# Mutational analysis of a minibinder against an HTH hxlR-type protein

The target is a bacterial HTH hxlR-type domain-containing protein.

Target sequence: MAKQTTAKPSSTGGCPLLECLSVIGGAWGPSIIWNLSHGPMRFSELKSSITQVSPKVLTTRLKELEANGVVDRRVLDTSPPSVEYSLNEFGHRLVPAIEAIAKVGMDICAAREAEKETAA

Starting binder sequence: PKMSEKDLDDYLEAFRDMFPGLSPEDFREYAREFREEAKKRDFKSEDDQDRFFEEFVRRNPEDIERRMRQ

The two are predicted to dock like this:
């Protein structure tokens, strides 16, 4: 019998680091999680806070984060009704990791700015 | 090239979440209009699609807000 010829989309292969990166690694993923770490937000508030994100991309990423068990979408019984996105328990556990990455990123940016000043 | 069905769906889901107070009937009317207008043109880039969507939303702001308050 012929071996299965269809390739399954790449998974983490069981690696915990790759699992985490697959969850947060899409465009704007860390920015969305960071913004939601400060409390629930409406779609328009997220869009305004991440000023360069398109509404199409934001929808795609929110759907992916929801499917991965990181973000919850809730329709609130307000007048008029409102929709909020929030981090669930697993989503909040990602925040310290994102903070650590952001801190390293700031150090890298600062070092690059220092190099530009001395190279001039 | 024309906007894909996936892109249409994603933009309309964004619209729904931007205006969650719209009745299902009103949302369906805006969704139909958006799809019809998108079919009539080609888009050079995702930025072109984004501008089309933003213009669609901006064109109707008082009507959308009025319907949500009712």
């Amino acid at each position: 019998m012929a071996k299965q010829t269809t390739a399954k989309p790449s998974s983490t292969g069981g690696c915990p680091l790759l699992e985490c990166l697959s969850v947060i690694g899409g465009a704007w993923g860390p920015s969305i999680i960071w913004n939601l770490s400060h409390g629930p937000m409406r779609f328009s508030e997220l869009k305004s806070s991440i000023t360069q994100v398109s509404p199409k991309v934001l929808t795609t990423r929110l759907k992916e984060l929801e499917a991965n068990g990181v973000v919850d979408r809730r329709v609130l019984d307000t007048s008029p009704p409102s929709v909020e996105y929030s981090l669930n328990e697993f989503g909040h556990r990602l925040v310290p990791a994102i903070e650590a990455i952001a801190k390293v990123g700031m150090d890298i940016c600062a070092a690059r700015e220092a190099e530009k000043e001395t190279a001039a | 090239p024309k906007m894909s069905e996936k892109d249409l769906d994603d933009y309309l889901e964004a619209f729904r979440d931007m205006f969650p107070g719209l009745s299902p009937e009103d949302f369906r009317e805006y969704a139909r209009e958006f799809r019809e207008e998108a079919k009539k043109r080609d888009f050079k880039s995702e930025d072109d699609q984004d501008r089309f969507f933003e213009e669609f939303v901006r064109r109707n702001p008082e009507d959308i807000e009025r319907r949500m308050r009712q």

Every structure and binding outcome described here comes from computational prediction, not from measurement.

## Trial 1: A14T

The mutation A14T, in helix 1 of the binder, is expected to reduce affinity sharply relative to the starting design. The methyl group of A14 rests against target F43 and P55, whereas the threonine variant cannot be placed reliably on the target. Threonine is larger, polar and branched close to the backbone, and probably does not fit this close nonpolar contact. The starting design remains the parent, the best design so far, on which the next mutation is made.

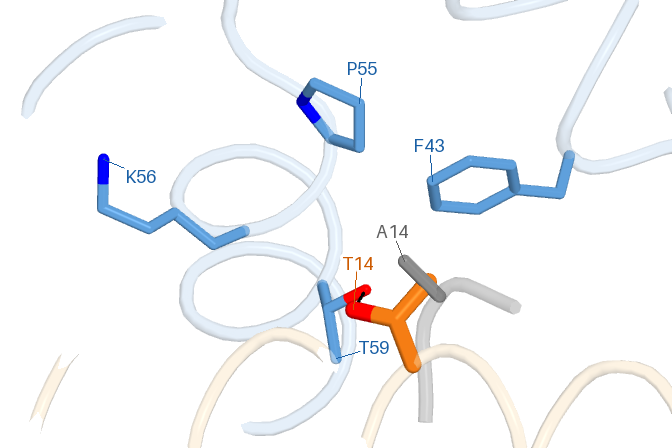
Binder mutation A14T, with the old side chain in gray, the new one in orange, and target F43, P55, K56 and T59 in blue. Throughout, dashed lines are the polar contacts of just the one model drawn; the discussion ignores those that don't recur across predictions.

## Trial 2: R16K

R16K, also in helix 1, is expected to reduce affinity and is not retained. R16 only grazes target R73, and lysine makes no persistent contact with the target, while binder E46 gains packing against target K56. The positive charge is conserved, and these small contact changes do not explain the result.

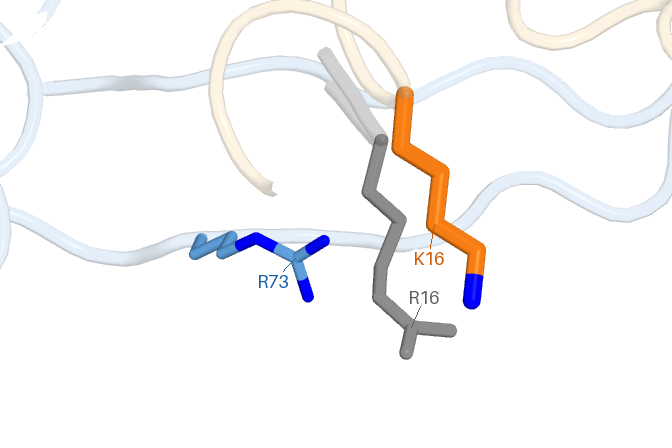
Binder mutation R16K, shown with target R73.

## Trial 3: D10Q

Reduced affinity is expected for D10Q in helix 1, so the parent is unchanged. D10 packs against target K56 and T59, makes a backbone hydrogen bond to T59, hydrogen-bonds to T60 and forms a salt bridge with K63. Glutamine keeps only the K56 packing, and binder Q49 loses its hydrogen bond to that lysine. One possible cost is that the polar amide sits at the interface without a hydrogen-bond partner on the target.

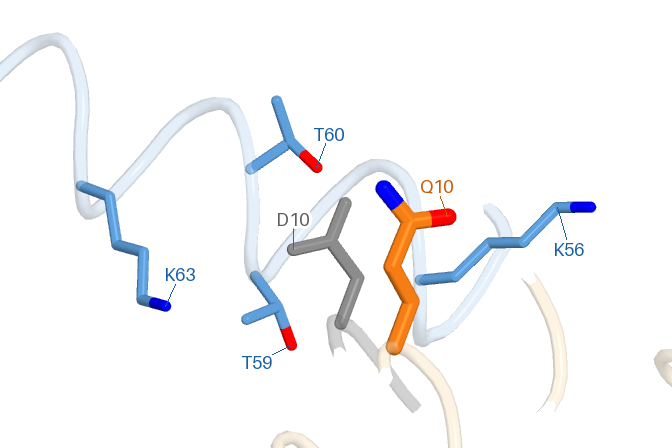
Binder mutation D10Q, shown with target K56, T59, T60 and K63.

## Trial 4: D7Y

D7Y, earlier in helix 1, is expected to reduce affinity greatly and is discarded. D7 lies against target K56 and forms a salt bridge with it. With tyrosine, the prediction settles on no dependable binding mode. A bulky neutral ring cannot supply the carboxylate's charge, which suggests that this ion pair helps position the helix.

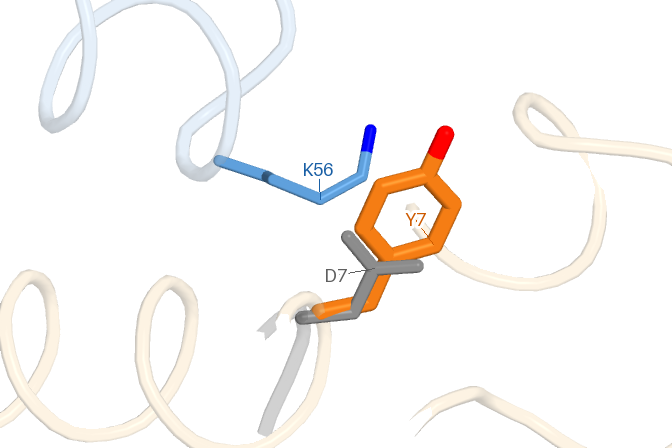
Binder mutation D7Y, shown with target K56.

## Trial 5: Y11D

For Y11D in helix 1, a large reduction in affinity is expected, and the parent keeps its tyrosine. The Y11 ring contacts target P55 and K56, while the aspartate variant yields no well-defined complex. Although an acid might seem a good neighbor for lysine, this position probably needs a broad surface to cover the proline ring and the hydrocarbon part of the lysine side chain.

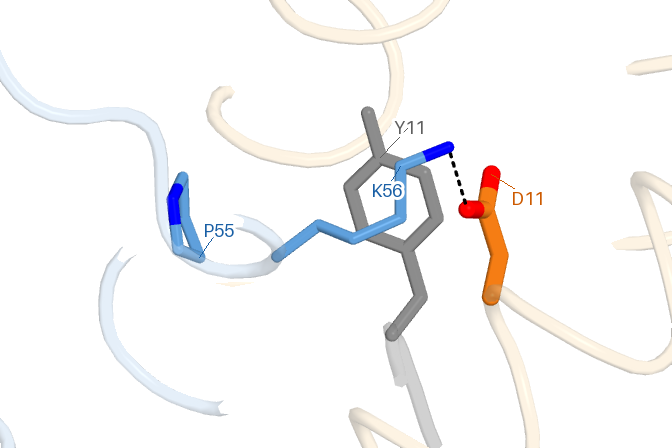
Binder mutation Y11D, shown with target P55 and K56.

## Trial 6: E13D

E13D, which shortens an acidic side chain in helix 1, is expected to enhance affinity. E13 packs against target T59 and K63 and forms a salt bridge with K63. Aspartate gives up the T59 contact but preserves both interactions with K63. The shorter side chain may sacrifice less conformational freedom in making the same ion pair, although no new contact accounts for the gain. This variant becomes the parent.

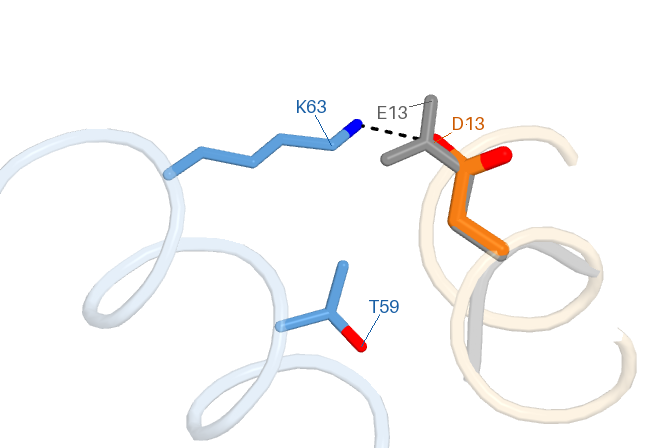
Binder mutation E13D, shown with target T59 and K63.

## Trial 7: P20F

Enhanced affinity is expected from P20F, in the loop after helix 1. P20 touches target P81, S82 and V83, where a loop leads into a strand. Phenylalanine retains these contacts and also reaches the target strand residue V75. Binder G21 gains a backbone-to-backbone hydrogen bond with target P81, and binder D17 now packs against target V83, although binder Y11 loses contact with target P55.

The aromatic ring plausibly covers more of this largely nonpolar patch, and removing proline may let the loop adjust to the target backbone. P20F joins E13D in the parent.

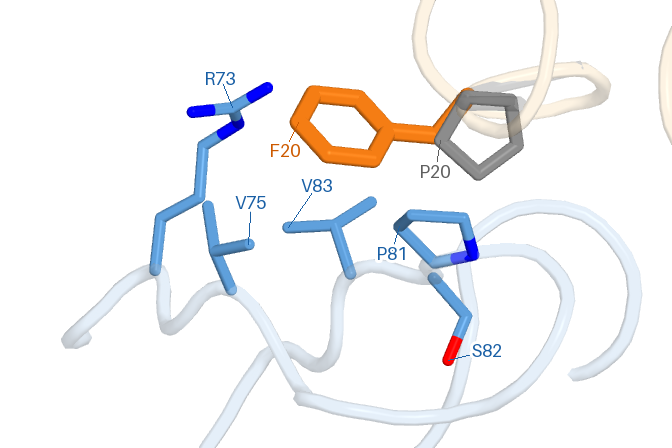
Binder mutation P20F, shown with target R73, V75, P81, S82 and V83.

## Trial 8: F20A

Trimming the same loop residue with F20A is expected to reduce affinity markedly, and F20 stays. Alanine touches only target S82, giving up V75, P81 and V83. Binder Y11 regains its contact with target P55, but this does not compensate. The result suggests that the benefit of P20F depends on the large side chain and not simply on the removal of proline.

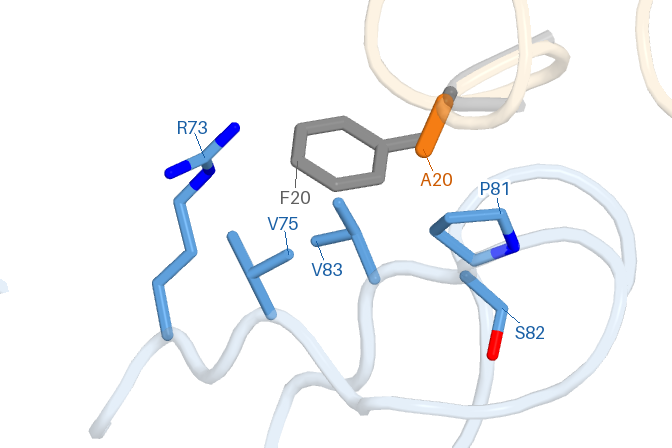
Binder mutation F20A, shown with target R73, V75, P81, S82 and V83.

## Trial 9: A14I

A14I in helix 1 is expected to reduce affinity severely and is not carried forward. Isoleucine keeps the alanine's contacts with target F43 and P55 and adds K56 and T59. However, binder D10 loses its hydrogen bond to target T60 and its salt bridge with target K63, and binder D13 no longer packs against that lysine. As with threonine, excess bulk is a likely cause: the side chain touches more of the target but appears to disturb the seating of the helix.

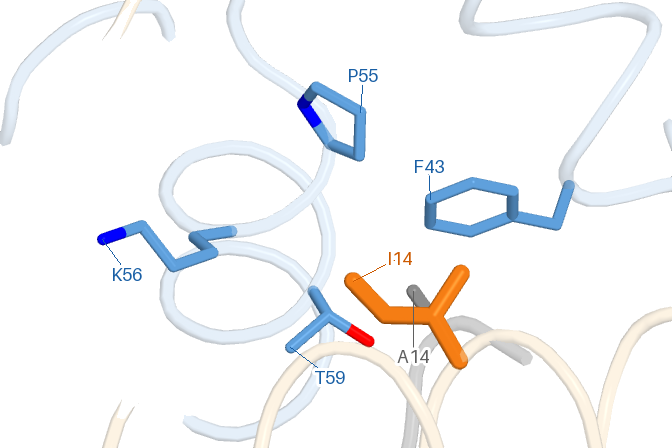
Binder mutation A14I, shown with target F43, P55, K56 and T59.

## Trial 10: F20L

With the loop mutation F20L, affinity is expected to fall far below that of the parent, which is kept. Leucine still contacts target P81, S82 and V83, but unlike phenylalanine it misses V75. The backbone hydrogen bond between binder G21 and target P81 disappears, while binder Y11 again meets target P55. Hydrophobicity alone thus seems insufficient, and the reach and flat shape of the ring may both matter.

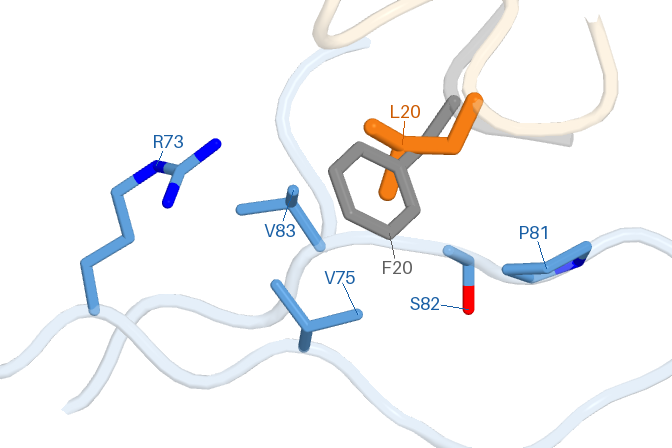
Binder mutation F20L, shown with target R73, V75, P81, S82 and V83.

## Trial 11: F53Y

F53Y, in helix 3, is expected to leave affinity essentially unchanged, and the parent retains F53. Either ring lies against target P55. Elsewhere, binder Y11 gains packing with target P55 and binder A14 gains a backbone hydrogen bond to target T59, while binder M68 loses contact with target P80. The added hydroxyl appears to be tolerated without making a useful interaction of its own.

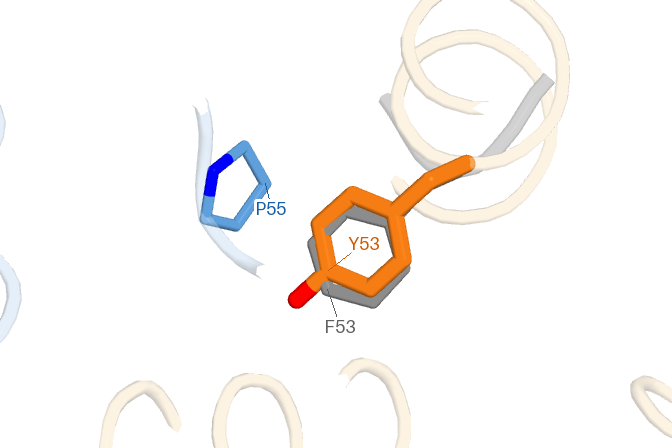
Binder mutation F53Y, shown with target P55.

## Trial 12: A14R

A steep reduction in affinity is expected for A14R in helix 1, and the mutation is dropped. Alanine fits against target F43 and P55, but with arginine no trustworthy arrangement of the complex emerges. A long, charged side chain probably cannot be accommodated here. Threonine, isoleucine and arginine differ widely in polarity, so their shared outcome points to a limit on size.

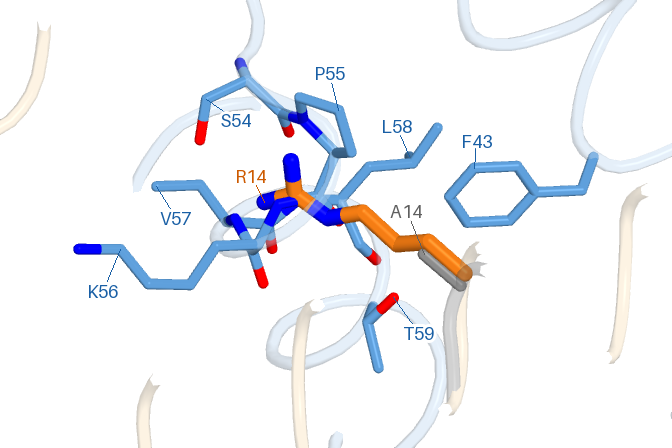
Binder mutation A14R, laid onto the parent's pose, with target F43, S54, P55, K56, V57, L58 and T59.

## Trial 13: D17Y

D17Y in helix 1 is expected to reduce affinity strongly, so D17 is retained. The aspartate packs against target F43, V83 and Y85, forms a salt bridge with R73 and hydrogen-bonds to Y85. The placement of the tyrosine variant is too uncertain for contacts to be assigned. A compact carboxylate can engage the arginine and the hydroxyl together, and a large neutral ring likely both breaks that network and crowds the site.

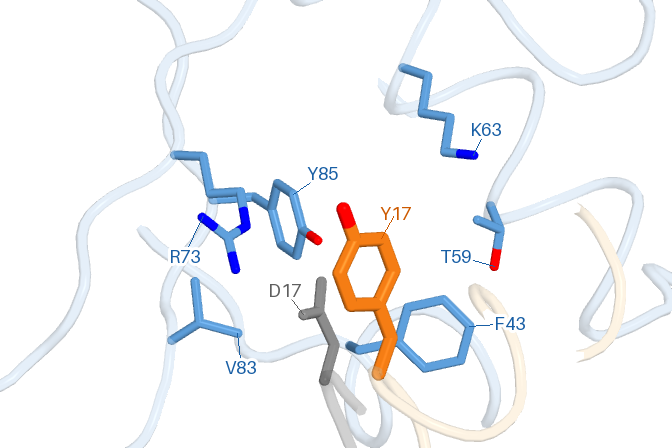
Binder mutation D17Y, shown with target F43, T59, K63, R73, V83 and Y85.

## Trial 14: D7W

The helix 1 mutation D7W is expected to reduce affinity and is not adopted. Tryptophan only brushes target K56, in place of the aspartate's packing and salt bridge. The hydrogen bonds from binder D10 to target T60 and from binder G21 to target P81 are also lost. Together with D7Y, this suggests that aromatic surface is a poor substitute for a small, negatively charged side chain here.

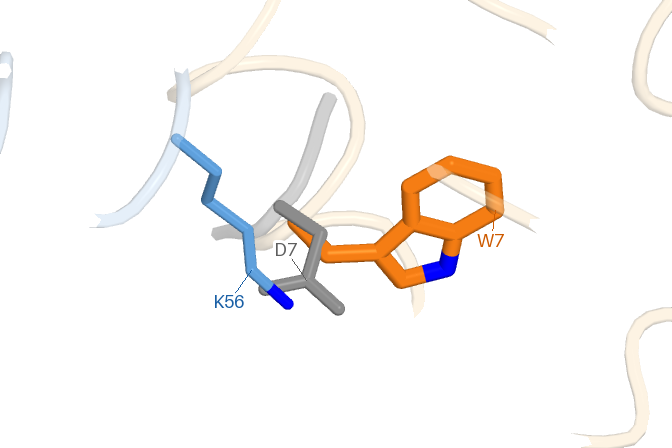
Binder mutation D7W, shown with target K56.

## Trial 15: D50H

Affinity is expected to be much reduced by D50H in helix 3, and the parent stands. D50 rests against the target loop residue S54. Histidine contacts target P55 instead, and binder Q49 loses its hydrogen bond to target K56. The larger ring may shift helix 3, and removing a negative charge may be unfavorable beside a target surface bearing K47 and K56.

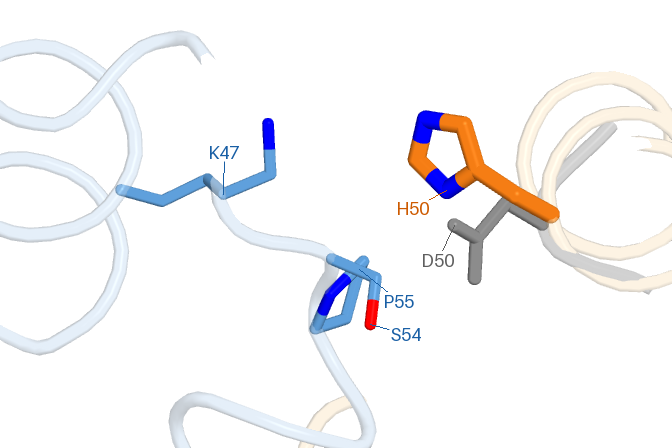
Binder mutation D50H, shown with target K47, S54 and P55.

## Trial 16: D10L

D10L in helix 1 is expected to enhance affinity and is added to the parent. Leucine keeps the packing against target K56 but gives up the aspartate's hydrogen bonds to T59 and T60 and its salt bridge with K63.

Glutamine made the same lone contact with the opposite outcome, so the contacts of this residue do not explain the gain. Leucine favors helices and has no polar side-chain group to strip of water, which may outweigh the lost interactions. Unlike D10Q, this mutation also preserves the hydrogen bond from binder Q49 to target K56.

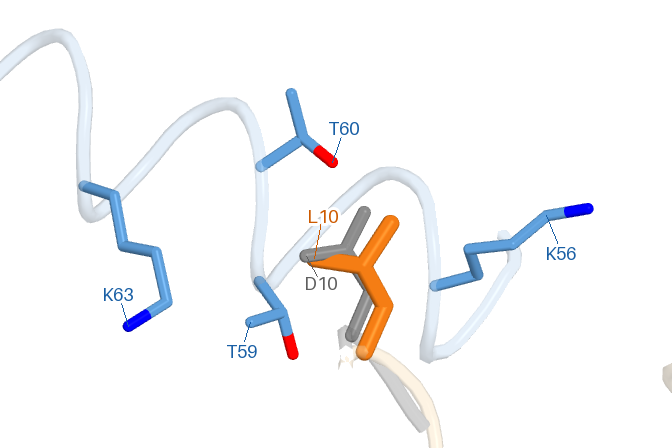
Binder mutation D10L, shown with target K56, T59, T60 and K63.

## Trial 17: F20D

F20D, in the loop after helix 1, is expected to reduce affinity greatly and is set aside. Aspartate still contacts target S82 and V83, and it adds a salt bridge with target R42 and a hydrogen bond to the V83 backbone. It loses the ring's packing against target V75 and P81. The new polar interactions apparently cannot repay the loss of nonpolar coverage.

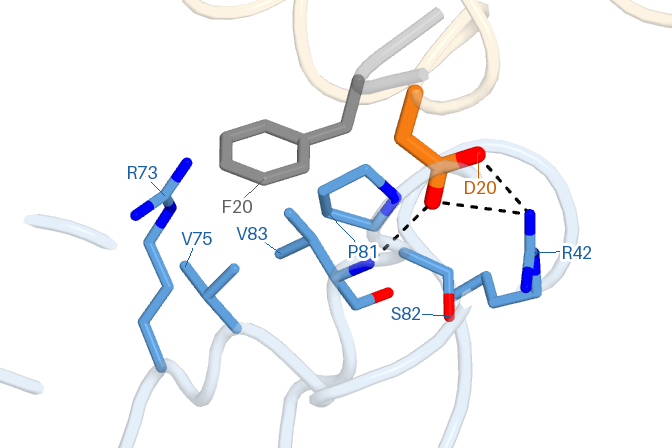
Binder mutation F20D, shown with target R42, R73, V75, P81, S82 and V83.

## Final design and interface requirements

The best design is D10L+E13D+P20F, obtained in trial 16. Its interface is predicted with confidence, and its affinity is expected to be greatly enhanced over that of the starting design.

Final binder sequence: PKMSEKDLDLYLDAFRDMFFGLSPEDFREYAREFREEAKKRDFKSEDDQDRFFEEFVRRNPEDIERRMRQ

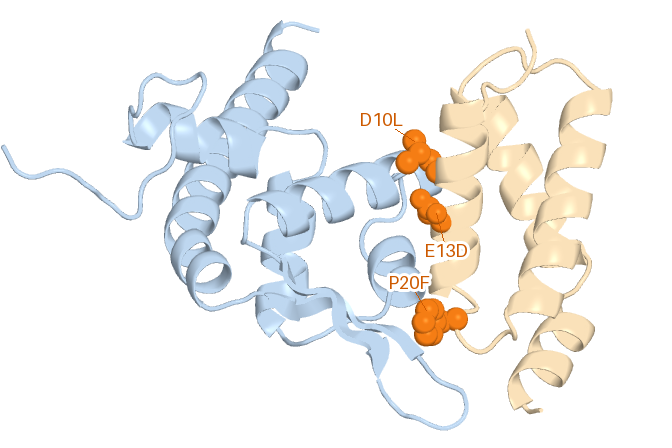
The whole final complex, with the target in pale blue, the binder in pale orange, and the side chains that differ from the start as orange spheres.

The predictions favor a binder that covers target F43 and P55 closely and meets the surrounding basic residues with acids. At the center, binder position 14 is best kept as small as alanine, with aromatic rings at 11 and 53 against target P55. Phenylalanine and tyrosine serve about equally at 53. Aspartates at binder positions 7, 13 and 17 pair with target K56, K63 and R73, respectively, and binder D50 hydrogen-bonds to target S54 in the final model. That model also places binder M18 against target F43, binder E46 and Q49 at target K56, and binder E54 at target K47, although these positions are untested.

Two further binder positions favor nonpolar side chains. Leucine is preferred to aspartate or glutamine at 10. Phenylalanine is preferred at 20, where it spans target V75, P81, S82 and V83 beside the backbone hydrogen bond made by binder G21. The predictions argue against added bulk at 14, aromatic replacements for the acids at 7, 17 and 50, aspartate at 11, lysine at 16, and smaller or acidic side chains at 20, even where such mutations create new contacts.